# Fitting a nanobody to the helical surface of OBP4

How does a binder grip a surface where greasy side chains sit among polar and charged ones? This site on Holotrichia odorant binding protein OBP4 mixes aromatic rings with asparagines, acids and lysines, so covering the rings also means accommodating groups that give up water reluctantly. All structures and binding effects here are computed, and none is measured in a laboratory.

The target: MTMFLYFLIVNIFLVETTQGAMTNAQIEATQRMIRRTCKSKMKITSDDELDGMLNGKWDNLSPATLCYLHCCVKMIKMVTGDGHVDYDSNVKQINNLPEPKRHPLTDSLNNCKDAGKSLTDKCEIAHEICKCFYFSNPGAYIIP

The starting nanobody: EVQLVESGGGLVQAGGSLRLSCVASGIIDDSTALAWYRQPPGNERDWVATIYSSSTYYADSVKGRFTVSRDNAKNTLYLQMNSLEPEDTATYYCWDLPRKIWGQGTLVTVSS

This is the structural model for those sequences.
């Protein structure tokens, strides 16, 4: 069941690439699915820290929230198996988005390609990546 | 309610420099993420730079030319703009990320 949902998310992105960019509605639906899936996987019951991050509060987050971020960036294909930024994969994912989102997120990627590079813990790396993407352009931040 | 007031805009020739200021009516500190955006004539607002604590972030189009900084004692955000190009012509806005408020903007015009 969980692998089927993950496979559907990946297929949605691939289909959108062959038929044009995702719509804003498809992005929002994908974001809701990712949040639900990663909250469940990390056994997170409150949205307080997750919503706090969207309002600029990136310090003093629980370990579960850090691993939630890793779950999100893995599902979006932003990271390699060791949890570091996968530059080429990010370029491909950005190209599936509507044109107004591409330039801002490319700026974020270029700012953040080395975020967390000295770290080895995937959840801590994900925290540094997502924090960097957020502050690079809060209005373009897409991680749920 | 906190208000943000930008100043320092004006007409400048290409290659010139300007320093923009954004004064907050309330307290800003290192935990307050502040950003500069710009809106070219007839276009949407584009992100320019962010400062959060000691970290700074820049759009690719301004890296190496623009510097964001803050003076918390004066509740002021700065944008030093060097090597200005006509494409930098825009109204520049400051943005207080946690409070979600915009300043009213200051116009920068870069002539050839």
């Amino acid at each position: 069941m969980t692998m089927f949902l993950y496979f559907l998310i990946v297929n949605i992105f691939l289909v959108e690439t062959t038929q044009g960019a995702m719509t804003n509605a498809q992005i929002e639906a994908t974001q809701r699915m990712i949040r639900r899936t990663c909250k469940s996987k990390m056994k997170i019951t409150s949205d307080d820290e997750l919503d706090g991050m969207l309002n600029g509060k990136w310090d003093n987050l629980s370990p579960a929230t850090l691993c939630y971020l890793h779950c999100c960036v893995k599902m979006i294909k932003m990271v390699t198996g060791d949890g570091h930024v996968d530059y080429d994969s990010n370029v491909k994912q950005i190209n599936n988005l509507p044109e107004p989102k591409r330039h801002p997120l490319t700026d974020s990627l270029n700012n953040c390609k080395d975020a967390g590079k000295s770290l080895t813990d995937k959840c801590e790396i994900a925290h540094e990546i997502c924090k960097c993407f957020y502050f690079s352009n809060p209005g373009a931040y897409i991680i749920p | 309610e906190v208000q943000l007031v930008e100043s320092g805009g004006g007409l400048v020739q290409a290659g010139g420099s300007l320093r923009l200021s954004c004064v907050a009516s309330g307290i800003i500190d290192d935990s307050t993420a502040l950003a500069w955006y710009r809106q070219p004539p007839g276009n949407e607002r584009d992100w320019v730079a962010t400062i959060y604590s000691s970290s700074t972030y820049y759009a690719d189009s301004v890296k190496g030319r623009f510097t964001v900084s803050r003076d918390n004692a004066k509740n002021t955000l700065y944008l030093q703009m060097n090597s200005l190009e006509p494409e930098d012509t825009a109204t520049y806005y400051c943005w207080d990320l946690p409070r979600k408020i915009w300043g009213q903007g200051t116009l920068v015009t870069v002539s050839s």

Both chains are numbered sequentially, with no antibody numbering scheme. Each step alters the best design so far, the incumbent.

## The loops around target Phe135

Binder Tyr52, in CDR2, lies against target Phe135 and hydrogen-bonds to Asp59. In CDR3, Leu97 touches target Phe135 and Pro138, while Pro98 grazes Asn55. Are Tyr52 to His, Leu97 to Ile and Pro98 to Ile together predicted to favour binding or disfavour it?

They favour it, and all are carried forward. His52 keeps Phe135 but loses the Asp59 bond, Ile97 adds target Tyr134, and Ile98 brushes Asn55, Gly56 and Lys57. Broader nonpolar coverage may help, though no single substitution can take the credit.

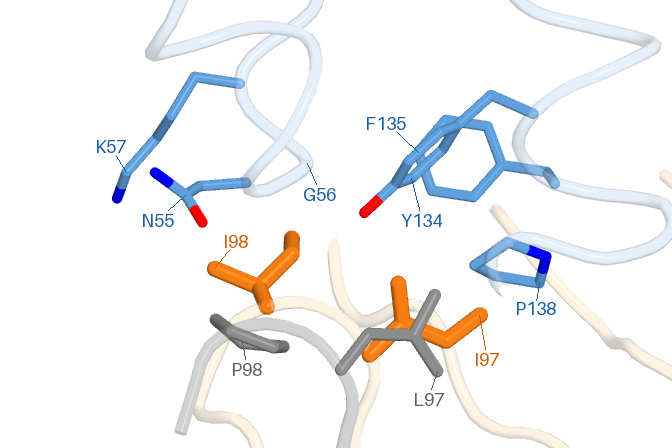
Leu97 to Ile and Pro98 to Ile near target Asn55, Tyr134 and Phe135, with old side chains gray, new ones orange and target residues blue. Each close-up shows one of several predicted models, with close polar atoms joined by dashes; the description keeps to bonds found in a majority of the models.

In CDR2, Thr50 touches target Phe135 and bonds to its backbone, while Tyr57 covers Cys132, Phe135 and Ser136. Would Thr50 to Ile with Tyr57 to Ala be expected to raise or lower binding?

Lower it sharply, most likely. No reliable complex emerges. Losing a hydroxyl and a broad ring together could loosen the hold around Phe135.

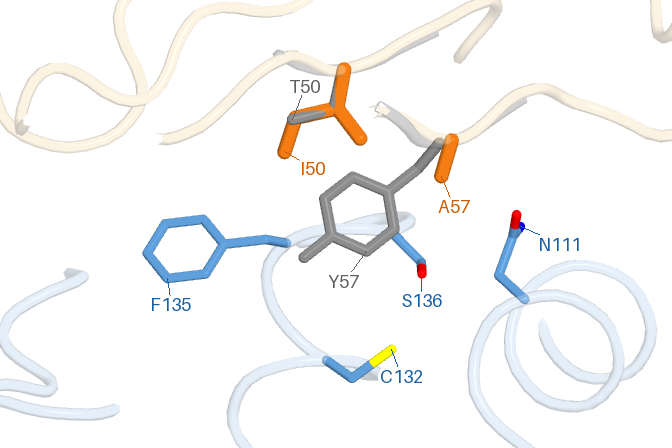
Thr50 to Ile and Tyr57 to Ala, overlaid on the earlier pose near target Cys132, Phe135 and Ser136.

Binder Ile98 only skims target Asn55, Gly56 and Lys57. With Ile98 to Leu, is predicted binding increased, decreased or unchanged?

Essentially unchanged, so Ile98 stays. Leucine settles against Gly56, suggesting that this peripheral position accepts either branching pattern.

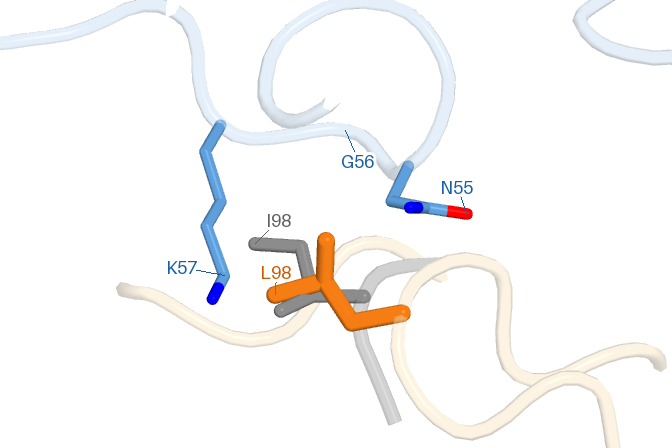
Ile98 to Leu beside target Asn55, Gly56 and Lys57.

Binder Ile97 rests on target Tyr134, Phe135 and Pro138. Is the Ile97 to Arg variant predicted to bind better, worse or the same?

Better, and it becomes the incumbent. Arginine touches Tyr134 and Pro138 and hydrogen-bonds to Tyr134, including its backbone. Framework Trp47 gains target Asp107 and Pro138, although binder Lys100 loses its bond to Asn55. Arginine's long stem probably preserves packing while its tip reaches polar partners.

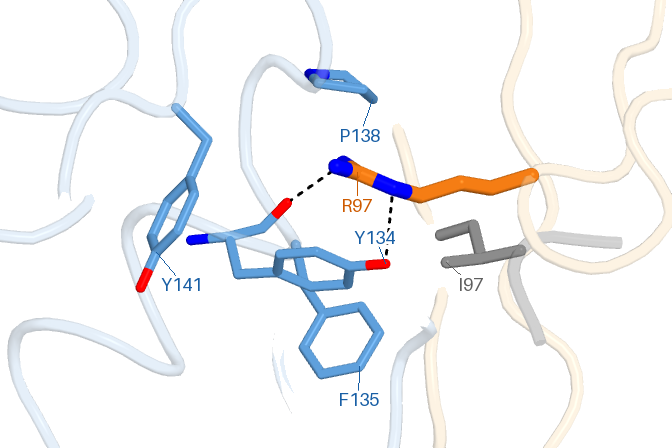
Ile97 to Arg near target Tyr134, Phe135, Pro138 and Tyr141.

## CDR2 against the target's helices

Binder Tyr57 now spans target Asn111, Cys132, Phe135 and Ser136. Does Tyr57 to Phe favour modelled binding or disfavour it?

Neither, it seems, and tyrosine stays. Phenylalanine touches the same residues, and framework Lys63 gains a bond to target Asn111. In this pose the ring appears to matter more than its hydroxyl.

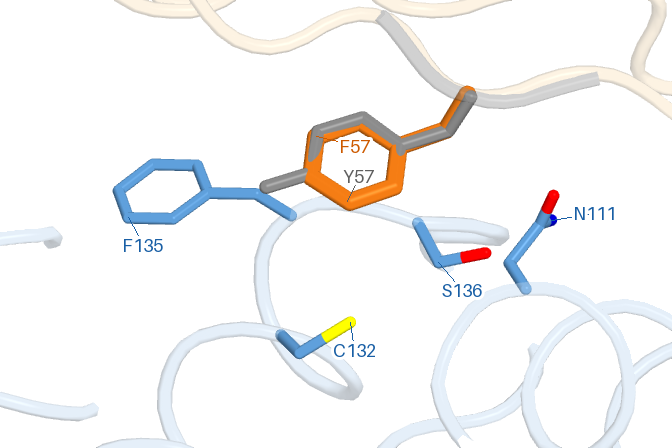
Tyr57 to Phe against target Asn111, Cys132, Phe135 and Ser136.

Binder Thr50 touches target Phe135 and hydrogen-bonds to the backbone of Phe135 and Ser136. Would Thr50 to Val be expected to raise or lower binding?

Lower it greatly, most likely, as the nanobody finds no dependable placement. Valine has nearly threonine's shape with a methyl in place of the hydroxyl, which points to the lost hydrogen bonding.

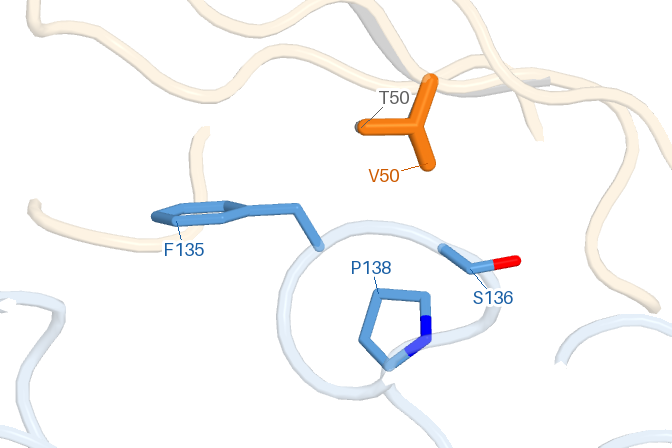
Thr50 to Val, overlaid on the earlier pose near target Phe135, Ser136 and Pro138.

Binder His52 leans on target Phe135, and Ile98 brushes Asn55, Gly56 and Tyr134. Do His52 to Tyr and Ile98 to Leu leave predicted binding increased, decreased or unchanged?

Decreased, so neither is kept. Tyr52 recovers its bond to target Asp59 and Leu98 only grazes Asn55, while binder Tyr58 and Asp60 lose backbone bonds to target Asn111 and Asp107. Since Leu98 alone is neutral in an earlier design, the bulkier Tyr52 is the likelier cause.

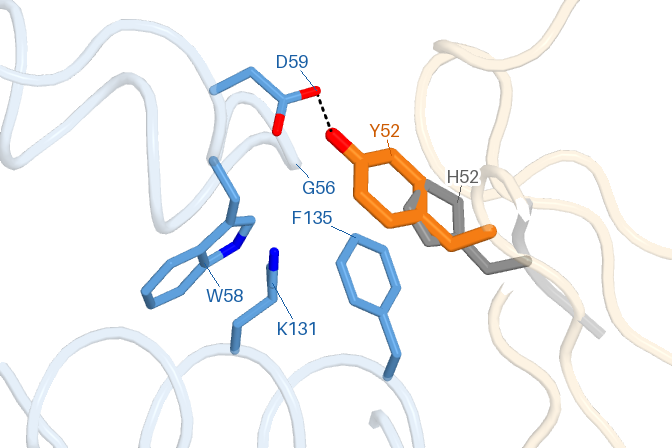
His52 to Tyr near target Trp58, Asp59, Lys131 and Phe135.

Binder Thr50 still bonds to the target backbone at Phe135 and Ser136. Is the Thr50 to Asn variant expected to bind better, worse or the same?

Much worse, with no trustworthy pose. Asparagine can hydrogen-bond, but its amide is larger and reaches farther. Taken with valine, this suggests that the position needs both compactness and a well-placed polar group.

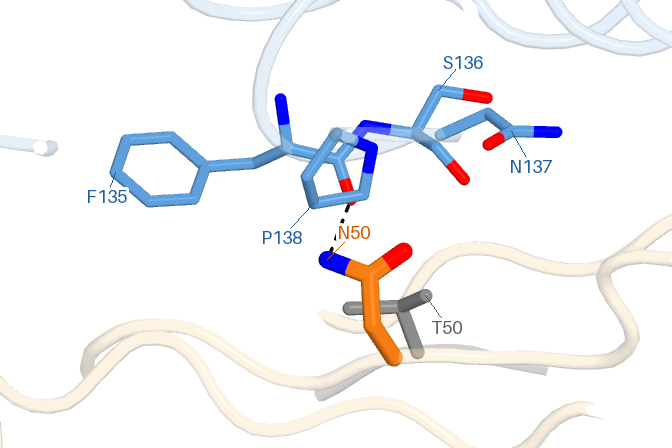
Thr50 to Asn near target Phe135, Ser136 and Asn137.

Binder Tyr57 covers target Asn111, Cys132, Phe135 and Ser136, and nearby Ala59 just reaches Asp107. Are Tyr57 to Trp and Ala59 to Asp predicted to favour binding or disfavour it?

They strongly disfavour it, leaving the complex unresolved. Tryptophan may be too bulky, or the new acid may repel target Asp107; this step cannot separate the two.

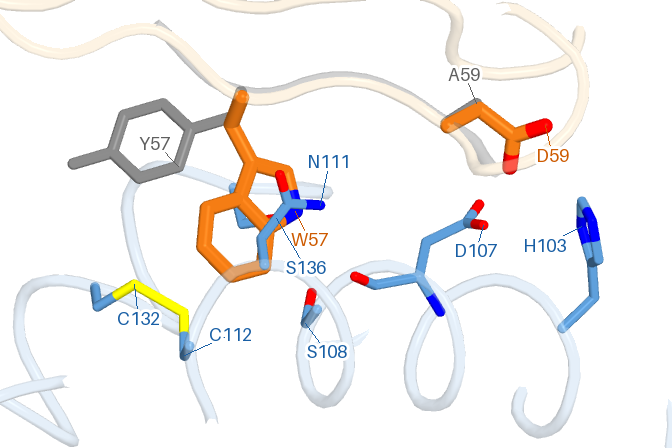
Tyr57 to Trp and Ala59 to Asp, overlaid on the earlier pose near target Asp107, Asn111 and Cys132.

## CDR3 and the patch at target Tyr134

Binder His52 and Tyr57 both touch target Phe135, while Arg97 bonds to Tyr134 and meets Pro138. Would His52 to Asn, Tyr57 to Asp and Arg97 to Trp be expected to raise or lower binding?

Lower it steeply, most likely. No credible arrangement is found. Removing both CDR2 rings could explain that, so little is learned about tryptophan itself.

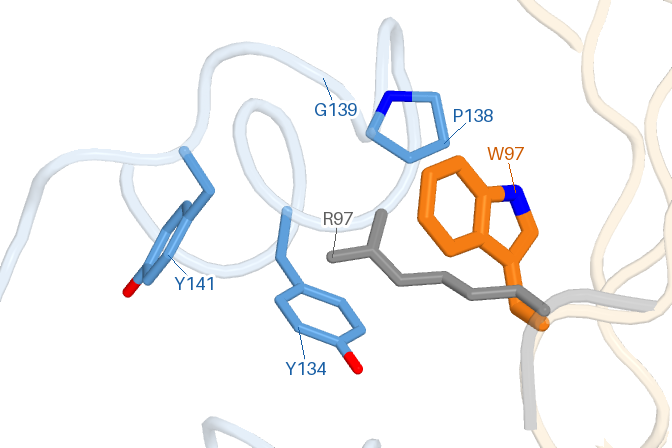
Arg97 to Trp, overlaid on the earlier pose near target Tyr134, Pro138 and Tyr141.

Binder Arg97 packs against target Tyr134 and Pro138, with hydrogen bonding that includes the Tyr134 backbone. With Arg97 to Asp alone, is computed binding increased, decreased or unchanged?

Greatly decreased. Aspartate still touches both residues and bonds to Tyr134, but no longer to its backbone. The binder shifts, picking up bonds to target Asn137 and Gly56 while Trp47 leaves Asp107 and Pro138, and Tyr57 leaves Asn111. A short acid probably suits this largely nonpolar patch poorly.

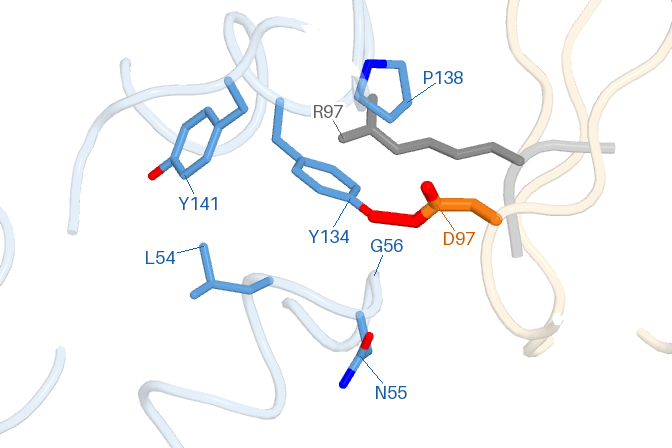
Arg97 to Asp near target Gly56, Tyr134 and Pro138.

Binder Tyr58, in CDR2, bonds through its backbone to target Asn111, and Arg97 holds Tyr134 and Pro138. Is the variant with Tyr58 to Phe and Arg97 to Tyr predicted to bind better, worse or the same?

Far better, making it the incumbent. Phe58 only skims Asn111, while Tyr97 lies across Tyr134, Phe135 and Pro138 and bonds to the Phe135 backbone. The pose moves: framework Tyr37 also bonds to that backbone, Ser31 meets target Asp59, and Trp47 trades Asp107, Asn137 and Pro138 for Asn111. A ring with a polar tip plausibly suits this patch, but the gain belongs to the pair.

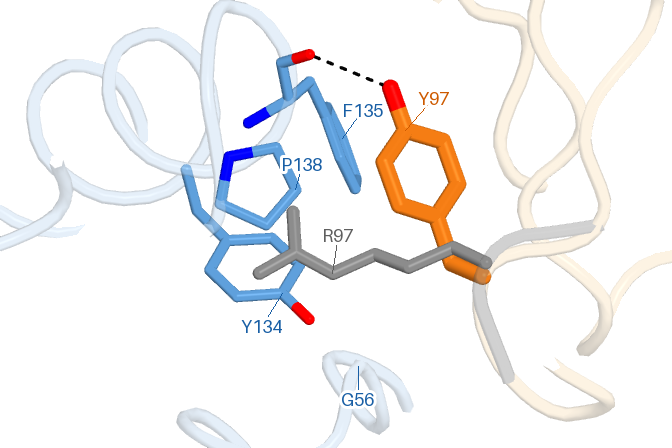
Arg97 to Tyr near target Tyr134, Phe135 and Pro138, with the old binder overlaid on the new pose.

## The flank at target Lys131

Binder Tyr57 now hydrogen-bonds to target Glu128 and Lys131, packing against them as well as Cys132 and Phe135. Is Tyr57 to Asp expected to favour binding or disfavour it?

It heavily disfavours it, and no convincing pose remains. Aspartate might pair with Lys131, but it presumably cannot replace the ring's packing and may repel Glu128.

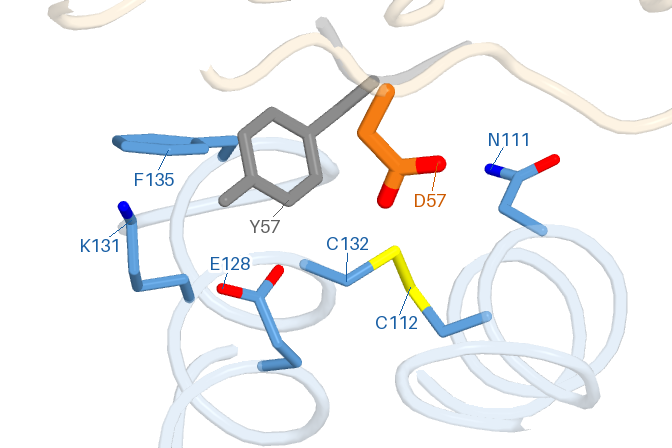
Tyr57 to Asp, overlaid on the earlier pose near target Glu128, Lys131 and Phe135.

Binder Ser31, in CDR1, touches target Asp59. His52 meets target Trp58, Asp59 and Phe135 and bonds to Lys131, while Tyr97 covers Tyr134, Phe135 and Pro138. Would Ser31 to Thr, His52 to Leu and Tyr97 to Leu be expected to raise or lower binding?

Lower it markedly, most likely, with no reliable docking. The leucines remove rings that both pack and hydrogen-bond, a plausible cause that cannot be pinned on one position.

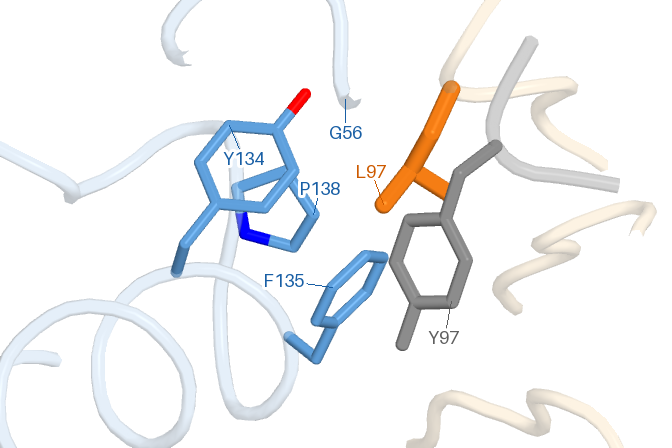
Tyr97 to Leu near target Tyr134, Phe135 and Pro138.

Binder Ser31 sits against target Asp59, and Tyr57 bridges Glu128 and Lys131 while covering Cys132 and Phe135. Do Ser31 to Tyr and Tyr57 to Lys leave predicted binding increased, decreased or unchanged?

Severely decreased, with the binder's position left uncertain. Lysine could complement Glu128, but it brings a like charge near Lys131 and gives up the ring. Crowding by Tyr31 is also possible.

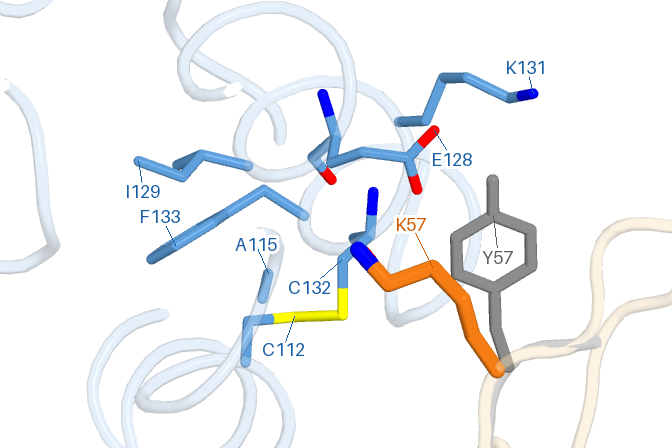
Tyr57 to Lys, overlaid on the earlier pose near target Glu128, Lys131 and Cys132.

## The interface as a whole

The best design carries Tyr52 to His, Tyr58 to Phe, Leu97 to Tyr and Pro98 to Ile. Its interface is modelled with confidence, and it is predicted to bind far better than the start.

Its sequence: EVQLVESGGGLVQAGGSLRLSCVASGIIDDSTALAWYRQPPGNERDWVATIHSSSTYFADSVKGRFTVSRDNAKNTLYLQMNSLEPEDTATYYCWDYIRKIWGQGTLVTVSS

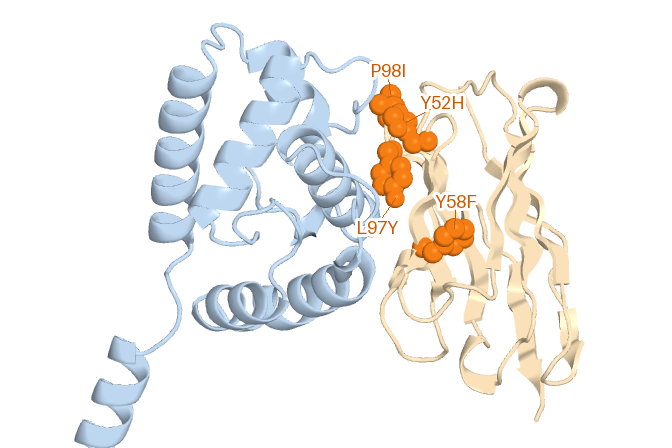
The whole final complex, with the target pale blue, the binder pale orange and side chains that differ from the start as orange spheres.

What does OBP4 want from a binder? The predictions favour surrounding target Phe135 with side chains that combine packing and hydrogen bonding. Binder Tyr37, Trp47 and Tyr97 bond to its backbone, while Ala33, Thr50, His52 and Tyr57 pack around it. At the edge, binder Asp60 forms a salt bridge with target Lys113.

Position 97 does best with tyrosine, tested alongside Phe58, and arginine beats isoleucine there. Position 57 favours a six-membered ring, whose hydroxyl is dispensable in the earlier pose but gains partners in the final one. Position 50 favours threonine over every alternative tried, although its backbone bonds are absent from the final pose. Histidine appears to suit position 52, and position 98 accepts isoleucine or leucine.

The predictions argue against aspartate at 57 or 97, valine or asparagine at 50, and combinations that strip away the rings around target Phe135.